# Side chain by side chain: a nanobody against dUTPase

The starting design is a 115-residue nanobody with no settled position on its target, dUTPase, the enzyme that hydrolyzes dUTP. All structures and outcomes here are computed predictions, with no binding measurements behind them.

Target sequence: MELTKLFDVQAGLKKHIGYKGKDKFSKMMLAMLVEFMECANDWRGFKYWSENPKPKKTLLEEYVDGLHFVLETGLDMLENGDIRILPKYAAAYQSSYEKGDKQIIRQYKQLTHTALYIDREAEVGANHLDAEYGELIGQYLYLGSLLGFTEEQIEQAYMEKNKVNHQRQENGY

Starting nanobody: QLQLVESGGGLVQAGGSMRLSCAASRNIVGILTGWHRQAPGKQRELVAKIGSEYIYYADSVKGRFTISRDNTKNTVYLQMNSLKVEDTAVYYCAAYSFSDGREYWGQGTQVTVSS

Predicted complex (target, then binder):
């Protein structure tokens, strides 16, 4: 997936929101974790107590909400000096050997571990976290493929969601 | 549990080359691996790290050192060329497992570069 256009679009939203608090990175990292879990709640496959644990129709929208925070994390890491450059391209890649629903469950857990690792390393002033950010975005794209989405579907849904969010900010939300 | 064992260290003259190996006790796919070093009286510093699709080098070693991995042998390598006296340190293999959220460290191997 080519990321340059997505980062440019995300940078526009970041600028329009304009939050300047020194606690932004900490809040954003928690918001990203919340969106990962909301995406899992729409996937529903972990709900062993449910008679019909099938994905909701809103799954792609929740996935795209998580993608917004994954992209924002890269923008903030670049601004804070945690990474040297934004990746121009990323591919979905496997980060575990599980199969089926177990693979999807593992993927959510791996995303959580990666996000927490980045948060800790950025907090203690580690720099050169380019590989860690690359892992985060690659793991997130792999989650998208496991959920049954193509890169084209993801990009289109991201652009539509960001268009709505941009209009909200311009209208004073 | 992941165990890491370094090998390949020793004495080398300035301008020489050396390859370090880090053998992992299990599969390293999905694991961020790398090399740190600590010179006497200095803090430990990151030298290089390798993920699934991403490689990082510290500025002090860029162009001289090459990190690679062989997933079939569960081994990470650090090829060190054009060695300088300043490269003298204990070199540690490190790994972060995204599967369990834990860091793992080797015991270290001494590299001594003489003039």
């Amino acid at each position: 997936m080519e990321l340059t256009k997505l980062f440019d679009v995300q940078a526009g939203l970041k600028k329009h929101i304009g939050y300047k608090g020194k606690d932004k990175f900490s809040k954003m990292m928690l918001a990203m974790l919340v969106e990962f879990m909301e995406c899992a709640n729409d996937w529903r496959g972990f709900k062993y107590w449910s008679e019909n644990p099938k994905p909701k129709k809103t799954l792609l929208e929740e996935y795209v909400d998580g993608l917004h925070f994954v992209l924002e994390t890269g923008l903030d890491m670049l601004e804070n000096g945690d990474i040297r450059i934004l990746p121009k391209y990323a591919a979905a890649y496997q980060s575990s050997y599980e199969k089926g629903d177990k693979q999807i469950i593992r993927q959510y857990k791996q995303l959580t571990h990666t996000a927490l690792y980045i948060d800790r390393e950025a907090e203690v002033g580690a720099n050169h976290l380019d590989a860690e950010y690359g892992e985060l975005i690659g793991q997130y794209l792999y989650l998208g493929s496991l959920l049954g989405f193509t890169e084209e579907q993801i990009e289109q849904a991201y652009m539509e969601k960001n268009k709505v969010n941009h209009q909200r900010q311009e209208n004073g939300y | 549990q992941l165990q890491l064992v370094e090998s390949g260290g020793g004495l080398v003259q300035a301008g020489g080359s050396m390859r370090l190996s880090c053998a992992a006790s299990r599969n390293i796919v999905g694991i961020l691996t790398g090399w740190h070093r600590q010179a006497p009286g200095k803090q430990r510093e990151l030298v290089a790290k390798i993920g699934s699709e991403y490689i990082y080098y510290a500025d002090s070693v860029k162009g001289r050192f090459t990190i690679s991995r062989d997933n079939t042998k569960n081994t990470v390598y650090l090829q060190m060329n054009s060695l300088k006296v300043e490269d003298t340190a204990v070199y540690y293999c490190a790994a972060y497992s995204f599967s369990d959220g834990r860091e793992y460290w080797g015991q270290g191997t001494q590299v001594t570069v003489s003039s």

Residues are numbered sequentially along each chain, not by an antibody scheme. Substitutions are always in the nanobody, whose binding loops are CDR1, CDR2 and CDR3. Each variant is built on and compared with the reference, the best design up to that point.

## The binding loops

What happens when S52K puts a long, positive side chain in CDR2?

Result: The substitution is predicted to be harmful. Neither version docks reliably, so no contact explains the difference.

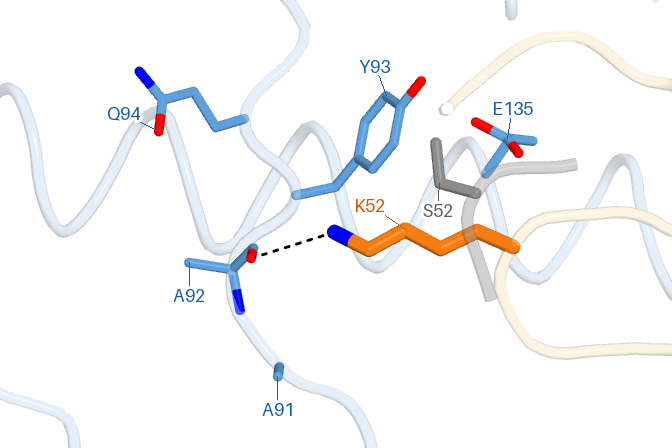
S52K near target Y93, Q94 and E135, with the old side chain in gray, the new one in orange and target residues in blue. In every panel, a dashed line is a polar contact in that particular model; the text follows the consensus of the predictions, so the two can differ.

How does E53D in CDR2 fare alongside F98G and D100S in CDR3?

Result: This variant underperforms in silico. It shortens one acid, removes another and gives up an aromatic ring, but its placement is too uncertain to say which matters.

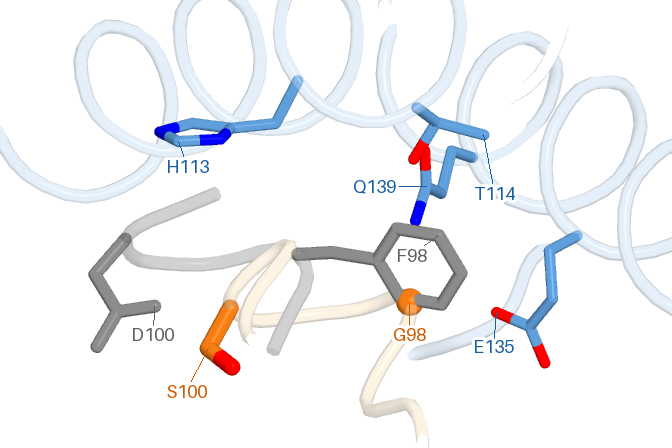
F98G and D100S with target H113, T114, E135 and Q139.

What about a charge reversal, E53R, with F98H and G101N in CDR3?

Result: The predicted effect is negative. The nanobody still lacks a dependable orientation, and the three effects cannot be separated.

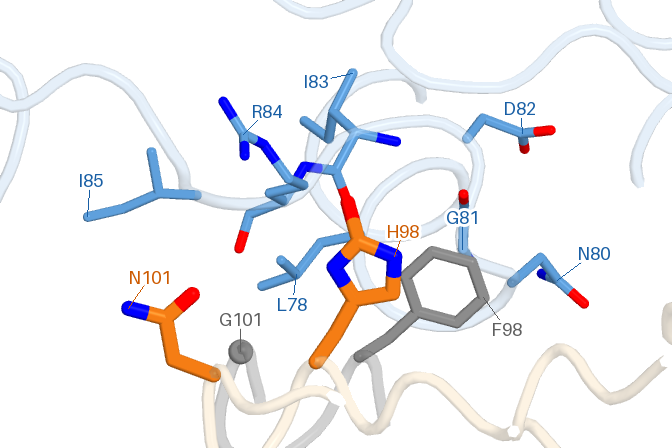
F98H and G101N near target D82, I83 and R84, with the old binder laid onto the new pose.

What does K49Y, trading a CDR2 charge for an aromatic ring, do?

Result: It is predicted to impair binding. There are no trustworthy contacts to compare on either side.

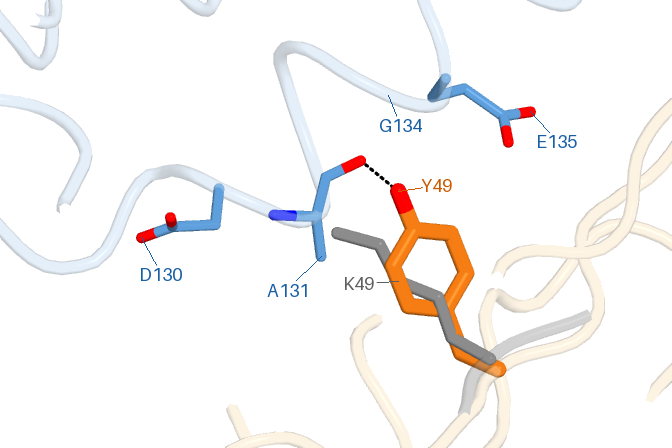
K49Y near target D130, A131 and E135, with the old binder laid onto the new pose.

What if all three loops change, through G30Q, K49H and G101I?

Result: The combination is predicted to be deleterious. Replacing two glycines could restrict the loops, though without a clear binding mode that is speculation. The starting design remains the reference.

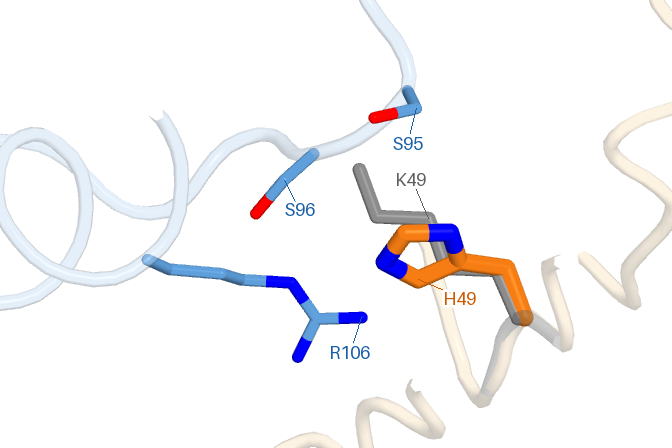
K49H near target S95, S96 and R106, with the old binder laid onto the new pose.

## CDR2 and the surface around target Y93, H128 and E135

How does arginine do at position 52, in S52R?

Result: The variant outperforms the reference in silico and takes its place. The nanobody now adopts a defined pose, with R52 lying against target Y93 and E135 and forming a salt bridge to E135. Lysine did not help here, so charge alone seems insufficient. Arginine's flat guanidinium group may be better at resting on a ring while pairing with an acid.

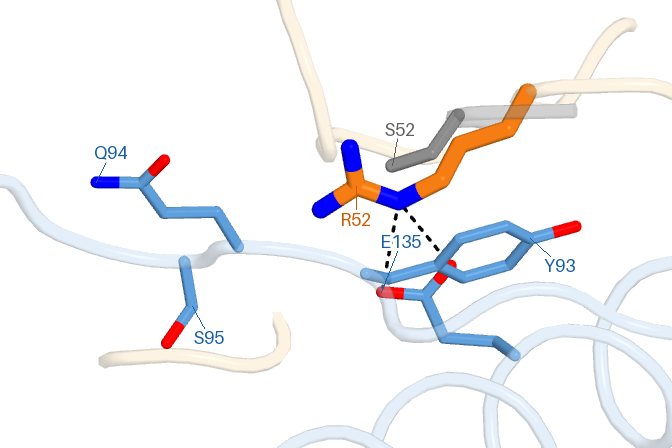
S52R with target Y93, Q94, S95 and E135.

With R52 in place, what comes of G51K plus D100E?

Result: The pair is predicted to be very harmful. In the reference, G51 only grazes target A131, and D100 does the same to target H113. The variant loses its defined pose, perhaps because a charged lysine is poorly accommodated beside the nonpolar A131.

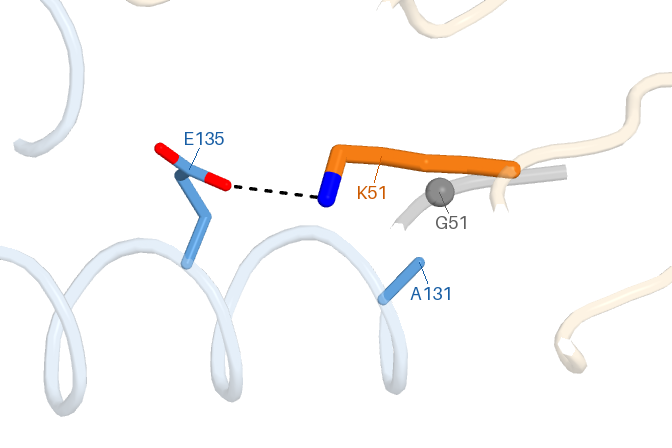
G51K with target A131 and E135.

What does shrinking a CDR2 glutamate with E53S do?

Result: The predicted effect is strongly negative. E53 rests against target Y93 and hydrogen-bonds to it, whereas the serine variant has no reliable placement. Serine is probably too short to do the same job.

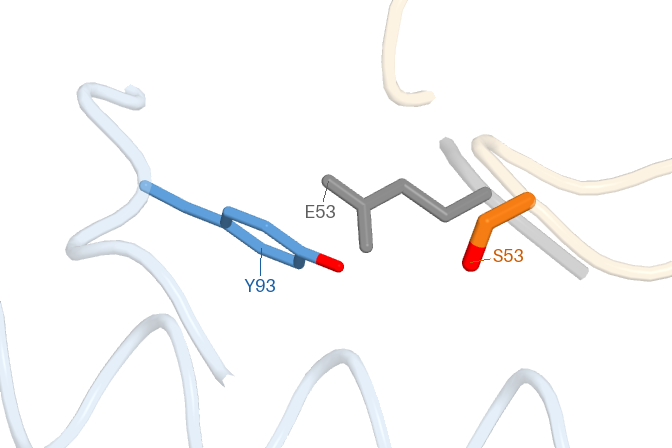
E53S with target Y93.

How do Y54Q in CDR2 and S99K in CDR3 fare together?

Result: They underperform badly in silico. Y54 covers target D130, A131 and G134, while S99 only skims target R106, Q110 and H113. Docking becomes uncertain, which could reflect the lost ring, a new positive charge near target R106, or both.

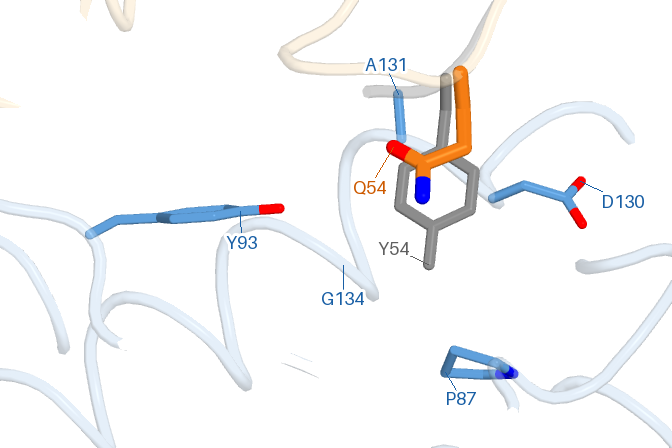
Y54Q near target D130, A131 and G134, with the variant laid onto the earlier design's pose.

And what of Y56N, at the next tyrosine in CDR2?

Result: It is predicted to be harmful. Y56 leans on target H128, and with asparagine the pose is no longer secure. A small amide likely cannot replace the ring's broad surface.

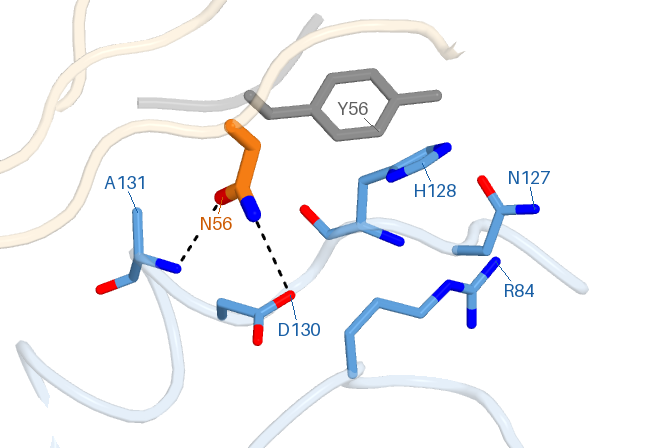
Y56N with target R84, N127 and H128.

What if position 53 turns hydrophobic, with E53L?

Result: This is predicted to impair binding severely. Leucine's side chain cannot make the glutamate's hydrogen bond to target Y93, and the nanobody no longer settles in one place. Together with E53S, this suggests that both reach and polarity matter here.

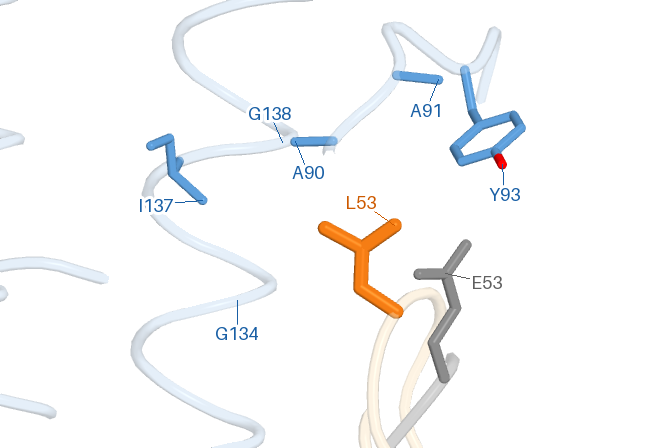
E53L with target Y93, G134 and I137.

What happens when G51L is paired with D100E?

Result: The predicted effect is strongly positive, and this variant becomes the reference. Where glycine hardly reached target A131, L51 packs against both A131 and E135. E100, like the aspartate before it, only brushes target H113. Elsewhere, binder L32 and F98 gain contact with target Y117, and the F98 backbone hydrogen-bonds to target H113. R52 stops packing against target E135 but keeps the salt bridge.

The G51K variant also carried D100E, so the gap between these two variants comes from position 51. An uncharged, hydrophobic side chain appears to suit the space beside target A131.

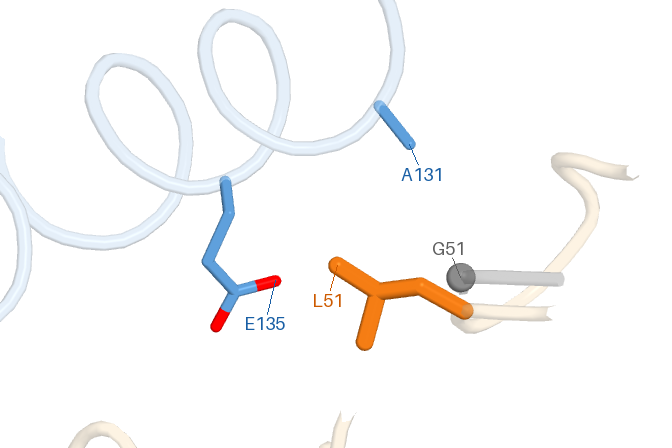
G51L with target A131 and E135.

How does CDR2 respond to K49D with R52K?

Result: The pair is predicted to be highly deleterious. K49 lies against target H128, hydrogen-bonds to its backbone and side chain, and forms a salt bridge with target E132. R52 engages target Y93 and E135. The variant has no dependable pose. Aspartate plausibly repels E132, and lysine may be a poor stand-in for arginine, but their shares are unknown.

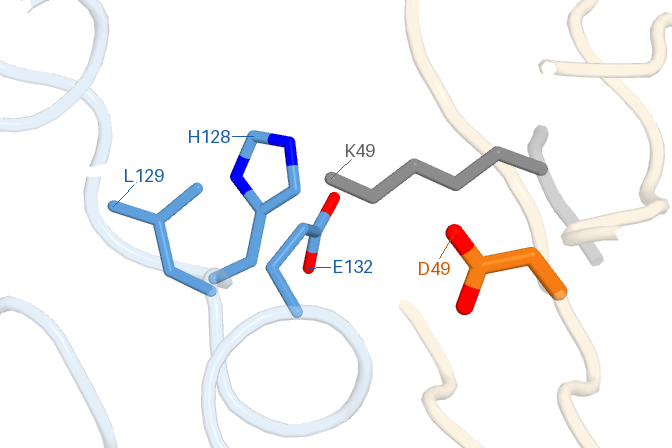
K49D with target H128, L129 and E132.

## CDR3, its CDR2 neighbors and the target helices

What is the effect of E100D, R102T and E103D, all in CDR3?

Result: The set is predicted to be beneficial and is carried forward as the reference. D103 forms a salt bridge with target R120, which E103 scarcely touched. Position 100 returns to aspartate, still at the fringe of target H113, and position 102 has no lasting target contact before or after.

Binder Y96 gains a hydrogen bond to the target H113 backbone. In exchange, L51 loses its packing against target E135, and F98 loses its links to target H113 and Y117. The new salt bridge may contribute, but no substitution is tested alone.

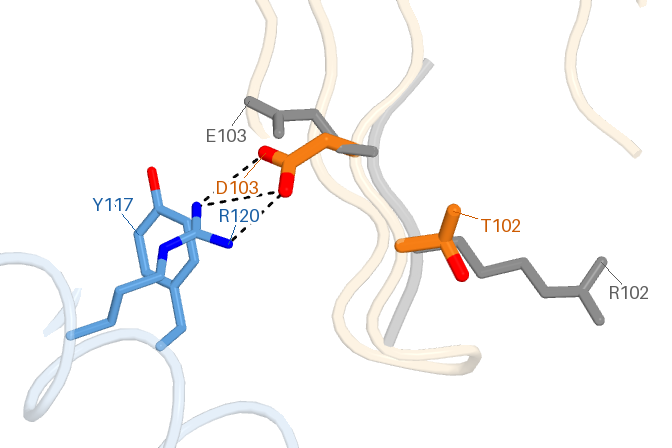
E103D and R102T with target Y117 and R120.

What does a larger ring in CDR2, Y54W, bring?

Result: It is predicted to be neutral, so the reference keeps tyrosine. Y54 contacts target A131, while W54 also reaches target Y93 and G134. The backbones of binder F98 and G101 gain hydrogen bonds to target H113 too. These extra contacts do not explain the flat outcome.

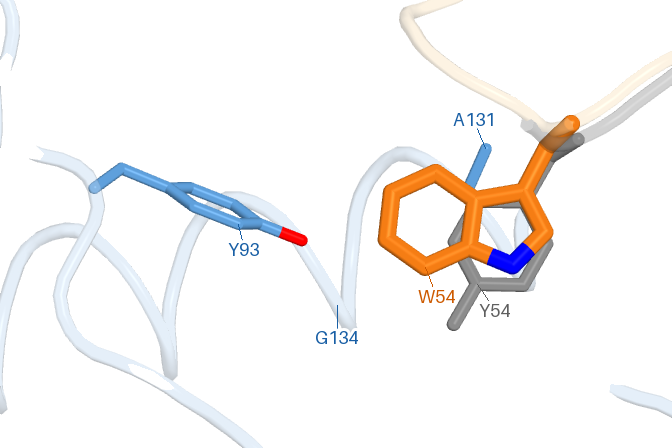
Y54W with target Y93, A131 and G134.

What happens when F98V swaps a CDR3 ring for a branched side chain?

Result: The variant underperforms by a wide margin in silico. F98 spans target Q110, T114 and E135, all in helices, and with valine the docking becomes unreliable. Valine is hydrophobic too, so the loss probably reflects its shorter reach and different shape.

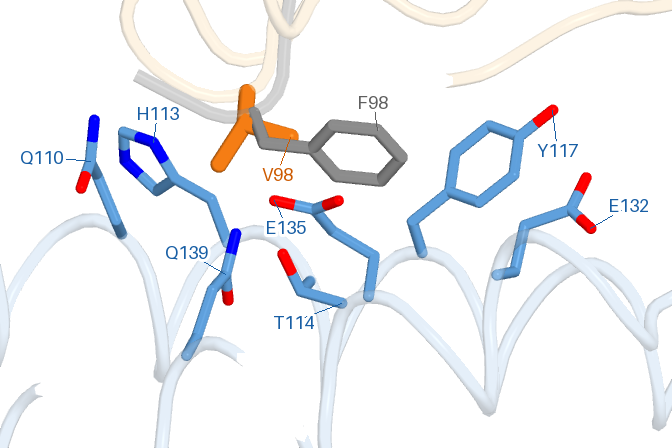
F98V with target Q110, T114, Y117 and E135.

How does R52N fare with two lengthened acids, D100E and D103E?

Result: The predicted effect is strongly negative. N52 makes only glancing contact with target Y93 and E135, without the arginine's salt bridge, and binder F98 shifts from target Q110 to E132. E100 still skims target H113, and E103 keeps the salt bridge to target R120. The contacts make R52N the likeliest cause, though it is not isolated.

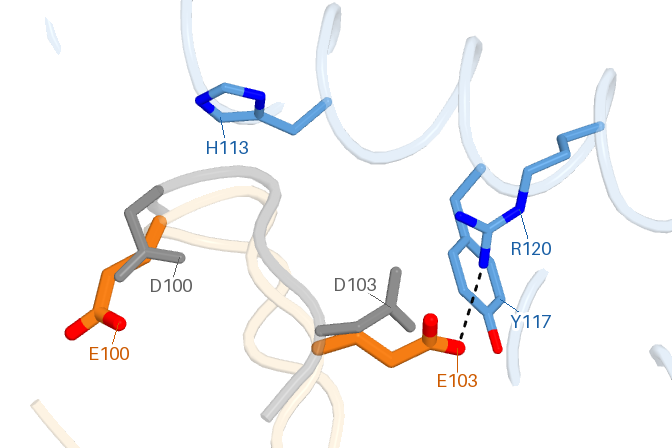
D103E and D100E with target H113, Y117 and R120.

What comes of three aromatic substitutions, Y54W, F98Y and S99Y?

Result: Together they are predicted to be harmful, and the reference stands. W54 again adds target Y93 and G134 to its contact with A131. Y98 keeps target T114 and E135 but trades Q110 for Y117. Unlike the barely engaged S99, Y99 packs against target S95 and Q110 and hydrogen-bonds to the S95 backbone. Y54W alone was neutral, which casts suspicion on the CDR3 changes, but the contacts offer no clear reason.

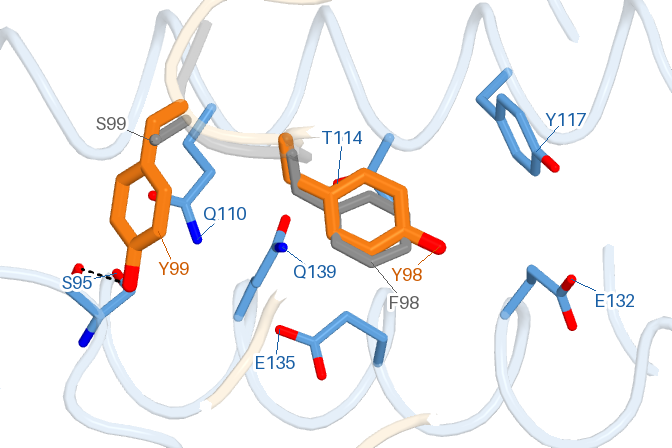
F98Y and S99Y with target S95, Q110, T114, Y117 and E135.

## The whole interface

The best design overall is the variant made with E100D, R102T and E103D. It differs from the start by G51L, S52R, R102T and E103D, has a well-defined modelled interface, and far outperforms the start in silico.

Final nanobody: QLQLVESGGGLVQAGGSMRLSCAASRNIVGILTGWHRQAPGKQRELVAKILREYIYYADSVKGRFTISRDNTKNTVYLQMNSLKVEDTAVYYCAAYSFSDGTDYWGQGTQVTVSS

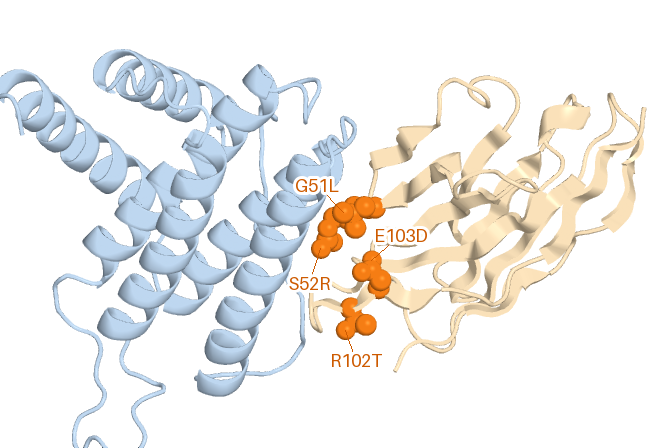
The final complex, with the target in pale blue, the binder in pale orange and side chains that differ from the start as orange spheres.

## What this surface asks of a binder

In CDR2, the predictions favor arginine at 52, against target Y93 and E135, and a hydrophobic leucine at 51, beside target A131. They also favor keeping K49, which engages target H128 and E132, and aromatic rings at 54 and 56, with tyrosine or tryptophan acceptable at 54. Glutamate is preferred to serine or leucine at 53, although its earlier bond to target Y93 is not among the final contacts.

In CDR3, they favor phenylalanine at 98, across target Q110, T114 and E135. An acid at 103 pairs with target R120, and either length can make that bridge. Binder L32 and Y96 add packing against target Y117, as framework L46 does against target H128, while framework K62 sits near the like charge of target R84. None of those four binder positions is varied here.

The predictions argue against lysine at 51 or 52, small side chains at 56 or 98, and combinations that remove the salt bridges to target E132 and E135. Extra aromatic bulk brings no predicted gain simply by touching more of the target, so the favored approach is to match each side chain's reach, shape and charge to the patch it faces.